# Mutating an antibody Fv against 8-oxo-dGTP diphosphatase

The target was 8-oxo-dGTP diphosphatase from Alphaproteobacteria.

Target sequence: MLKAEPFGGAKLAALHHGHVLVYRRDDIPTIPFPGCIDLPGGGREGTESPVQCALRELHEEFGLDLPPARIIYARSYPNSHDTPLPSHFLALHLEAADIPAIRFGSEGCDPTLMPVTQFLAHPQAIPHLQQRLAACLATLNYTVS

Starting Fv, numbered sequentially along each chain: VH: QVQLQESGAEVMKPGASVKISCKATGYTFRNHVMEWMKQRPGGGLEYIGEIFPGRNIGYYNEKFKGKATFTADTSSNTAYMQLSSLTSEDSAVYYCARMNLLDDYWGQGTTLTVSS VL: DIELTQSPATLSVTPGDSVSLSCRASQSISDFLHWYQQKSHEPPRLLIKYATFLQSGIPSRFSGSGSGTDFTLSINSVETEDFGMYFCGQSYDTPMTFGGGTKLEIK

The predicted pose of the binder on its target:
């Protein structure tokens, strides 16, 4: 049973020089968006804030332990596919030194840094994440270096 | 340990088609993109494209659209590249590869010779 | 397509020499430049990823530097096993592209 909390989950755009950290979801018919290109993130645990949720998922999925001060964007979205709980979309900049510190999990994760323009147009990327990343980049006035 | 085993060398006549295979072991084949590369004698590498085996969906370098076709059989953990309408320009070594953020894994290469 | 130009085409050295191989991109690719070694009849072997990150199992005499358009692979004190071809490749934009290579050979 989902908690009656203010949000259901958080997703994170981890950006590096015009590229975004992505992974591939397991191609299992019983999960949402099987086999699609996804961003780090997941469901809320306990009483954590959206920032804590996104950074915890980044740590669990990619082994990165980054401080909250690295977050440069956060936005709430009121819709949820399965519940009416809001979801959050956050962003941070990956520094060059963060990349060799990545330790991905033991299953189903195929991490890469994908050009943001490719993600935004990719037929296998999760559509609502494409829309949210586009809004994020516009708000940040983000230009490819 | 990740291993990519390609099919053996091929000698083909101009105008024919050939299908090169790449059998994957040591990881969950359906969940990882696989790349295909071409290397002509004395030349550098060319990216042909990639396939996501779980959905059997290919992405192609524009230069190779119409030349190369990717498929995958997840029941046998095998990816395939078909090359059509062969010419001498297609004579090369062809590699399958699995490239991720941290590591690259490459097949041993398949030599294709197209001669009249 | 992003063009990568490697120089020199051939580099003849004696074991123990230190060398630098150049890769120049036709536009800025930030740090999305990777270095590969290829010996005869073998697939490419990744040496350096993202310009500077030495891969596990690669000897520390190899190092990479540069960003933007100019990149360098350095080999400090070349050993006999280092002779072969060296390629740079970029993953900044699709399609992925590679340089023409530098042949490192014994003088």
């Amino acid at each position: 049973m989902l908690k009656a909390e203010p949000f259901g989950g958080a997703k994170l755009a981890a950006l590096h020089h015009g590229h975004v950290l992505v992974y591939r979801r397991d191609d299992i018919p019983t999960i949402p968006f099987p086999g699609c290109i996804d961003l780090p993130g997941g469901g809320r645990e306990g009483t954590e804030s959206p920032v804590q949720c996104a950074l915890r998922e980044l740590h669990e999925e990619f082994g990165l332990d980054l401080p909250p001060a690295r977050i440069i964007y956060a936005r709430s979205y009121p819709n949820s596919h399965d519940t009416p709980l809001p979801s959050h979309f956050l962003a941070l900049h990956l520094e060059a030194a963060d990349i060799p510190a990545i330790r991905f999990g033991s299953e189903g994760c195929d991490p890469t840094l994908m050009p943001v323009t490719q993600f935004l147009a990719h037929p296998q990327a999760i559509p609502h994440l494409q829309q949210r990343l586009a809004a994020c980049l516009a708000t940040l006035n983000y230009t490819v270096s | 340990q990740v291993q990519l085993q390609e099919s053996g060398a091929e000698v083909m006549k101009p105008g024919a088609s050939v299908k090169i295979s790449c059998k994957a072991t040591g990881y969950t084949f359906r969940n990882h993109v696989m790349e295909w590369m071409k290397q002509r004698p004395g030349g550098g590498l060319e990216y042909i494209g990639e396939i996501f085996p779980g959905r059997n969906i290919g992405y192609y370098n524009e230069k190779f659209k119409g030349k190369a076709t990717f498929t995958a059989d997840t029941s046998s953990n095998t990816a395939y590249m078909q090359l059509s309408s062969l010419t001498s320009e297609d004579s090369a070594v062809y590699y399958c590869a699995r490239m991720n953020l941290l590591d690259d894994y490459w097949g041993q290469g398949t030599t294709l010779t197209v001669s009249s | 397509d992003i063009e990568l130009t490697q120089s020199p085409a051939t580099l003849s050295v004696t074991p123990g020499d230190s060398v630098s191989l150049s890769c120049r991109a036709s536009q800025s690719i930030s740090d999305f430049l990777h270095w590969y070694q290829q010996k005869s009849h073998e697939p490419p072997r990744l040496l350096i990823k993202y310009a500077t990150f030495l891969q596990s199992g690669i000897p520390s005499r190899f190092s990479g530097s540069g960003s933007g358009t100019d990149f360098t692979l350095s080999i400090n004190s070349v050993e006999t096993e280092d002779f072969g071809m060296y390629f740079c490749g970029q993953s900044y934009d699709t399609p992925m592209t590679f340089g023409g290579g530098t042949k490192l050979e014994i003088k």

All structures and binding outcomes here were computed, and none was tested experimentally.

## Round 1: heavy N31R, R55G and L101F

For the variant with heavy N31R, R55G and L101F, expected binding was far weaker than the starting design's. Heavy N31 in CDR-H1 had hydrogen-bonded to target D26 and the backbone of D27. Heavy R55 in CDR-H2 had formed a salt bridge with target D27 and both touched and hydrogen-bonded to P34. Heavy L101 in CDR-H3 had rested against target I102, P111, T112 and L113, with a backbone hydrogen bond to P111.

The variant could not be placed reliably on the target. With three contact sites changed together, no single mutation could be blamed.

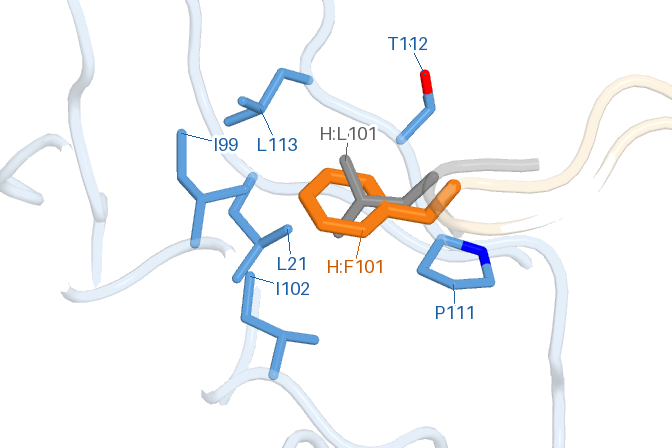
Heavy L101F near target I102, P111, T112 and L113, with the old side chain in gray, the new one in orange and target residues in blue. These views use one predicted model apiece and draw its polar contacts as dashes; the discussion ignores those that don't recur across predictions.

## Round 2: heavy N31F

Given heavy N31F alone, the variant was expected to fall far short of the starting design in binding. No dependable binding mode emerged. Phenylalanine's side chain cannot make asparagine's hydrogen bonds, and a bulky residue may fit poorly beside target D26 and D27.

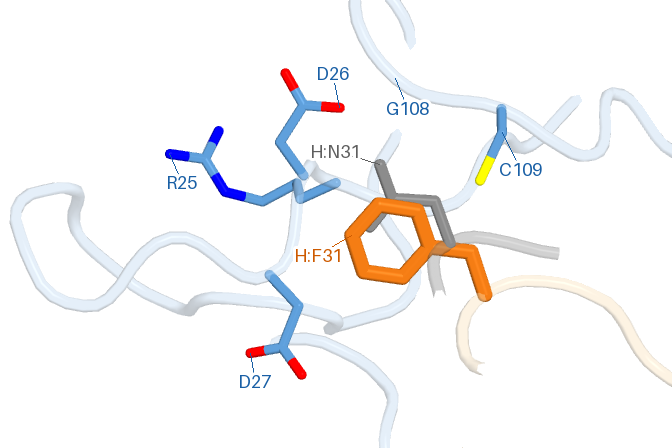
Heavy N31F near target D26, D27 and C109.

## Round 3: heavy R55K, light F32I and light F53V

With heavy R55K, light F32I and light F53V applied, predicted binding was enhanced, and this became the best design so far. Heavy K55 kept the salt bridge to target D27 and the hydrogen bond to the P34 backbone, but no longer packed against P34. In CDR-L1, light F32 had touched target H16, H19 and L113, whereas isoleucine reached only H19. In CDR-L2, light F53 had covered target A96, I99 and P100, whereas valine reached only P100.

Elsewhere, heavy L102 gained contact with target P111, while heavy L101 lost T112. Hydrogen bonds from heavy H32 to target D110 and from light S30 to target H17 also disappeared. These mostly lost contacts did not explain the gain, and no one mutation could be credited.

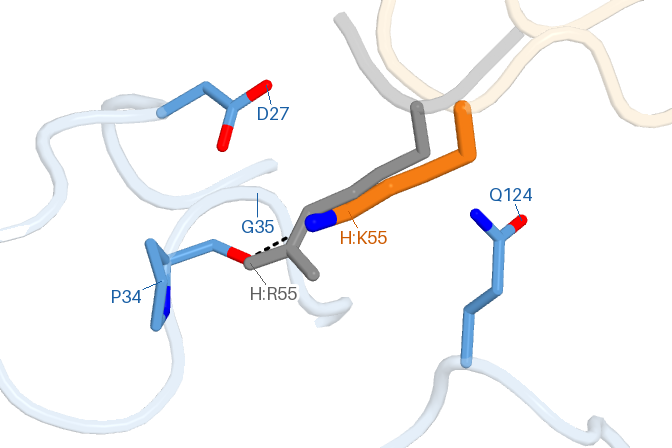
Heavy R55K near target D27, P34 and Q124.

## Round 4: heavy F52N, light Y92R and light D93S

Heavy F52N with light Y92R and D93S likely made the Fv a far looser binder than the best design so far. Heavy F52 in CDR-H2 had lain against target R24. Light Y92 in CDR-L3 had packed against target H19 and hydrogen-bonded to it through its own backbone, while light D93 had no lasting contact. The modeled complex became uncertain, perhaps because both aromatic rings were gone.

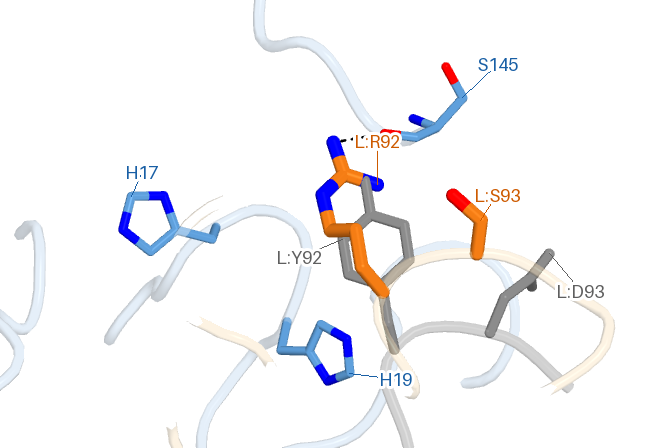
Light Y92R and D93S near target H17, H19 and S145.

## Round 5: light S91A

Predicted binding after light S91A was about the same, so the round 3 design stayed. Both serine and alanine at this CDR-L3 position hydrogen-bonded to target H19 through their backbone, which probably made the hydroxyl dispensable.

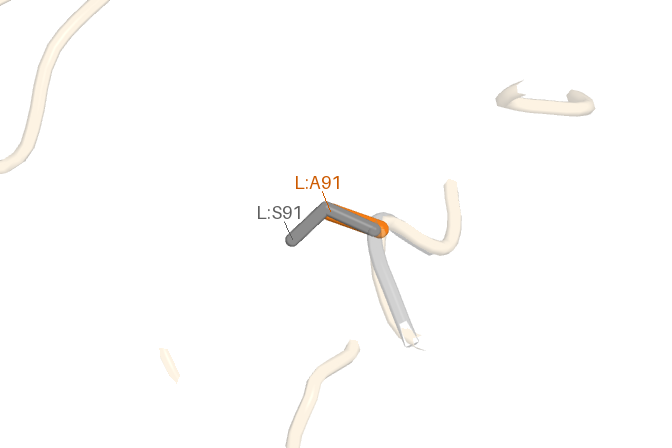
Light S91A, with no target residue near enough to be drawn.

## Round 6: heavy R30T, heavy Y59F and light D93Q

In the model, heavy R30T, heavy Y59F and light D93Q appeared to leave the Fv worse at binding, and they were dropped. Heavy R30 in CDR-H1 had packed against target D27 and formed a salt bridge with it, while threonine made no persistent contact. Heavy F59 in CDR-H2 still met target H122 and P123 but lacked tyrosine's hydrogen bond to Q124. Light Q93 only grazed target S145. Either lost polar interaction could have accounted for the decline.

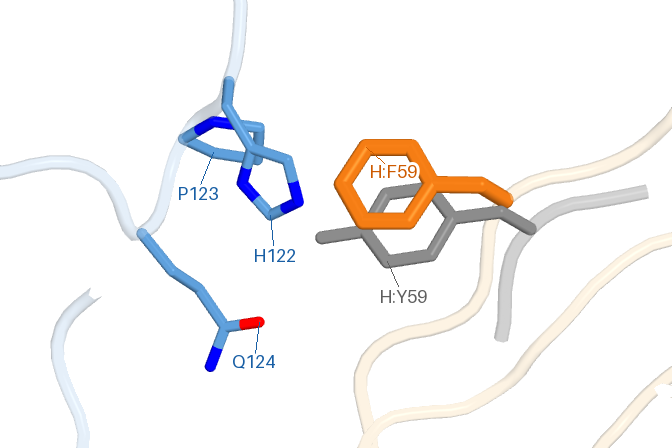
Heavy Y59F near target H122, P123 and Q124.

## Round 7: light S30Y

For the light S30Y variant, expected binding was stronger than that of the best design so far, and the mutation was kept. Serine and tyrosine at this CDR-L1 position both touched target H17. No new partner appeared, but the aromatic ring plausibly offered the histidine a broader surface.

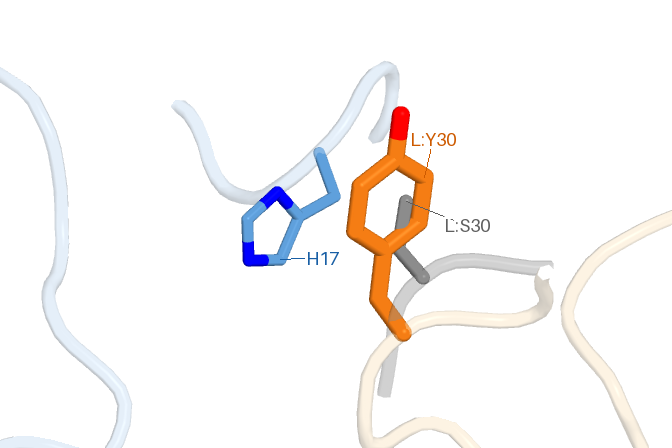
Light S30Y beside target H17.

## Round 8: heavy L102F

Given heavy L102F, the variant was expected to fall short of the best design so far in binding, so leucine stayed. In CDR-H3, leucine had touched only target P111, and phenylalanine added I102 and F104. The extra contacts did not explain the decline, though the larger ring may have crowded the loop.

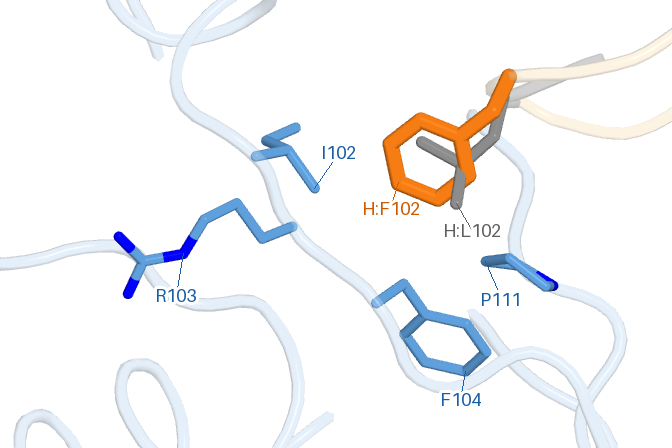
Heavy L102F near target I102, F104 and P111.

## Round 9: heavy V33I, heavy K55R and light V53Y

With heavy V33I, heavy K55R and light V53Y applied, predicted binding was greatly reduced, and none was kept. The backbone of heavy V33 in CDR-H1 had hydrogen-bonded to target D110. Heavy K55 had engaged target D27 and P34, and light V53 had touched target P100.

No trustworthy placement remained. The starting design had accommodated heavy R55 and an aromatic residue at light 53, which cast some suspicion on heavy V33I, but it was never tested alone.

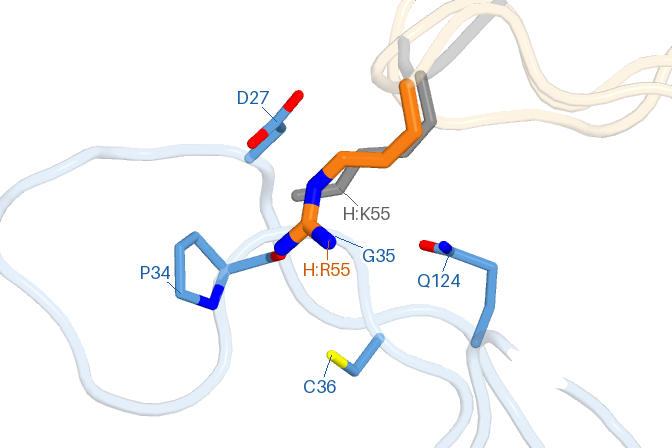
Heavy K55R near target D27, P34 and Q124.

## Round 10: heavy F52P, heavy L101V and light Y92P

Heavy F52P, heavy L101V and light Y92P likely made the Fv a much looser binder than the best design so far, and were discarded. Heavy F52 had rested on target R24 and G35, and heavy L101 on target I102 and L113, with its backbone bonded to P111. Light Y92 had engaged target H19 and hydrogen-bonded to S145.

The model found no reliable arrangement. As in round 4, both aromatic rings were missing. Proline also constrains the backbone and valine has less reach than leucine, so several causes were possible.

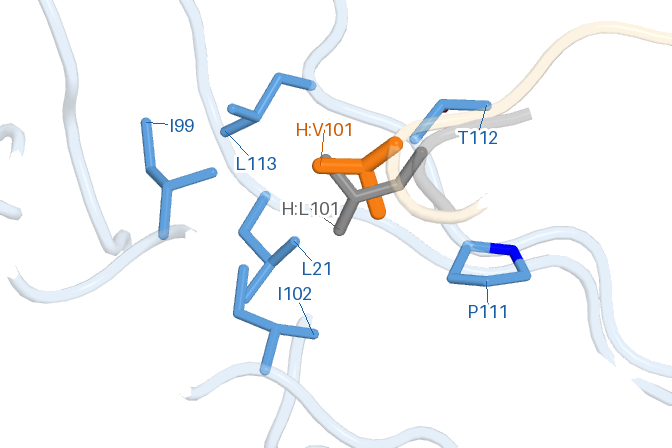
Heavy L101V near target I102, P111 and L113.

## Round 11: light I32F

Predicted binding after light I32F was stronger, making this the best design so far. Isoleucine had touched only target H19, and the restored phenylalanine again spanned H16, H19 and L113. Its flat ring apparently suited this histidine-rich strand surface, suggesting that round 3 had improved despite light F32I.

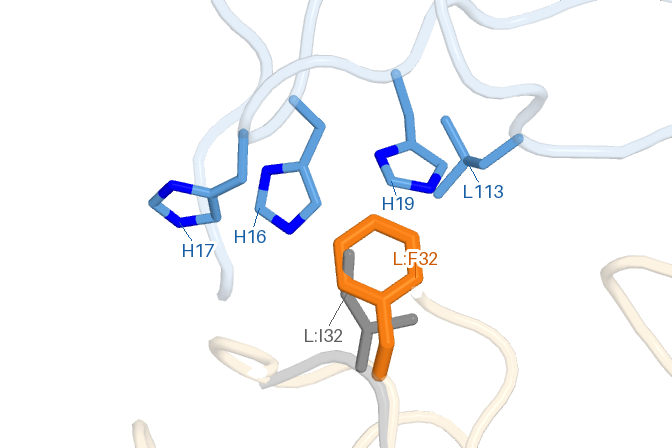
Light I32F near target H16, H19 and L113.

## Round 12: light D31Y

In the model, light D31Y appeared to leave the Fv far worse at binding, so aspartate stayed. Light D31 in CDR-L1 had touched and hydrogen-bonded to target H16. Tyrosine lost both interactions and met target A96 instead, apparently a poor trade for a short polar partner to the histidine.

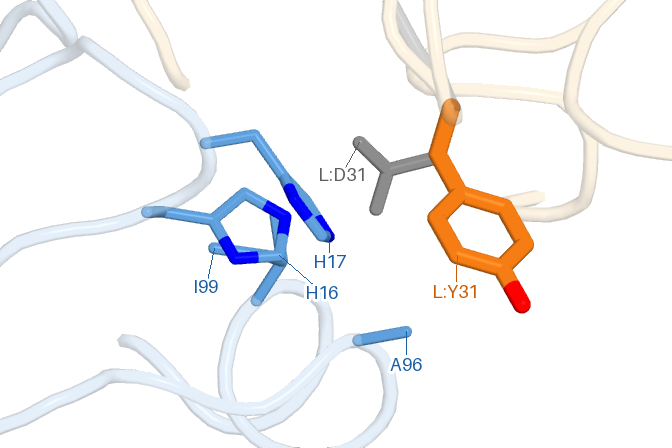
Light D31Y near target H16 and A96.

## Round 13: heavy G54D

For the heavy G54D variant, expected binding was stronger than that of the best design so far, and it was carried forward. Glycine in CDR-H2 had only brushed target D27. Aspartate formed a salt bridge with target R24 and a hydrogen bond to Q124, which probably drove the gain.

Heavy F52 moved from target R24 and G35 to H122, and light Y92 gained contact with target H17. Heavy N31 lost its hydrogen bond to the target D27 backbone.

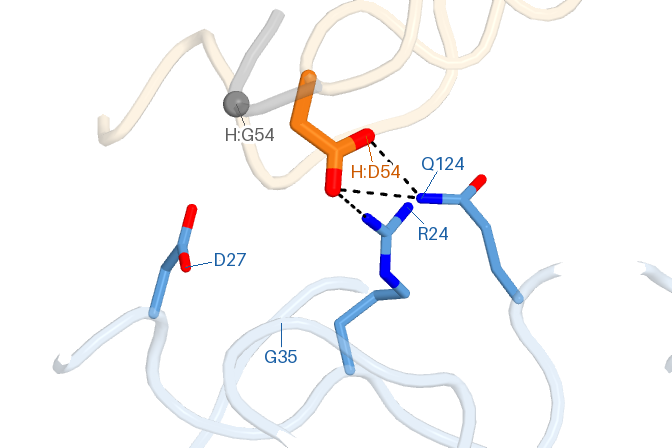
Heavy G54D near target R24, D27 and Q124.

## Round 14: heavy L101R

Given heavy L101R, the variant was expected to fall far below the best design so far in binding, and it was discarded. Leucine had nestled against target I102, P111 and L113, with a backbone hydrogen bond to P111. With arginine, the binding mode became uncertain. This hydrophobic patch probably needs leucine's shape as well as its lack of charge, although the earlier phenylalanine and valine came with other mutations.

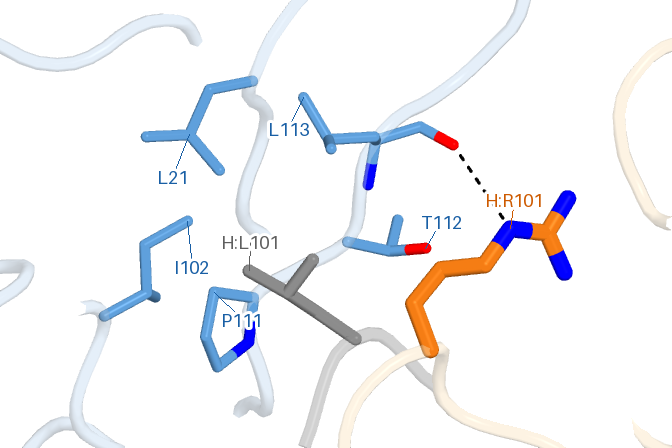
Heavy L101R near target I102, P111 and L113.

## The final design and what the target wants

The best design overall came from round 13 and carried heavy G54D, heavy R55K, light S30Y and light F53V. It was predicted to bind far better than the starting Fv, with a confidently modeled interface.

Final sequence: VH: QVQLQESGAEVMKPGASVKISCKATGYTFRNHVMEWMKQRPGGGLEYIGEIFPDKNIGYYNEKFKGKATFTADTSSNTAYMQLSSLTSEDSAVYYCARMNLLDDYWGQGTTLTVSS VL: DIELTQSPATLSVTPGDSVSLSCRASQSIYDFLHWYQQKSHEPPRLLIKYATVLQSGIPSRFSGSGSGTDFTLSINSVETEDFGMYFCGQSYDTPMTFGGGTKLEIK

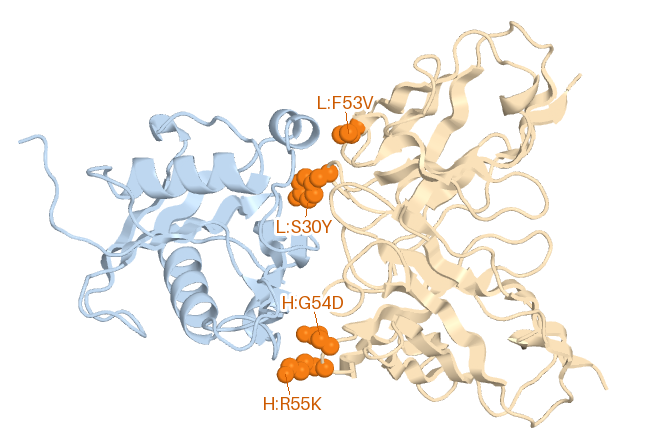
The final complex, with the target in pale blue, the binder in pale orange and side chains that differ from the start as orange spheres.

The predictions favored a hydrophobic center, with leucines at heavy 101 and 102 against target P111 and the former also reaching I102 and L113. Light Y50 and V53 covered the nearby target helix at I99. Target H16, H17 and H19 were best served by aromatic light Y30, F32 and Y92, together with the hydrogen bond from light D31.

On the polar side, the models favored complementary charges: heavy R30 for target D27 and heavy D54 for target R24. Heavy F52, K55, I57 and Y59 lined target H122 to Q124, with K55 no longer bridging to D27. The evidence for heavy R30, F52 and Y59 and light Y92 came only from contacts and combined mutations.

Single mutations argued against arginine at heavy 101 and against bulky rings at heavy 31, heavy 102 and light 31, even where a ring touched more of the target.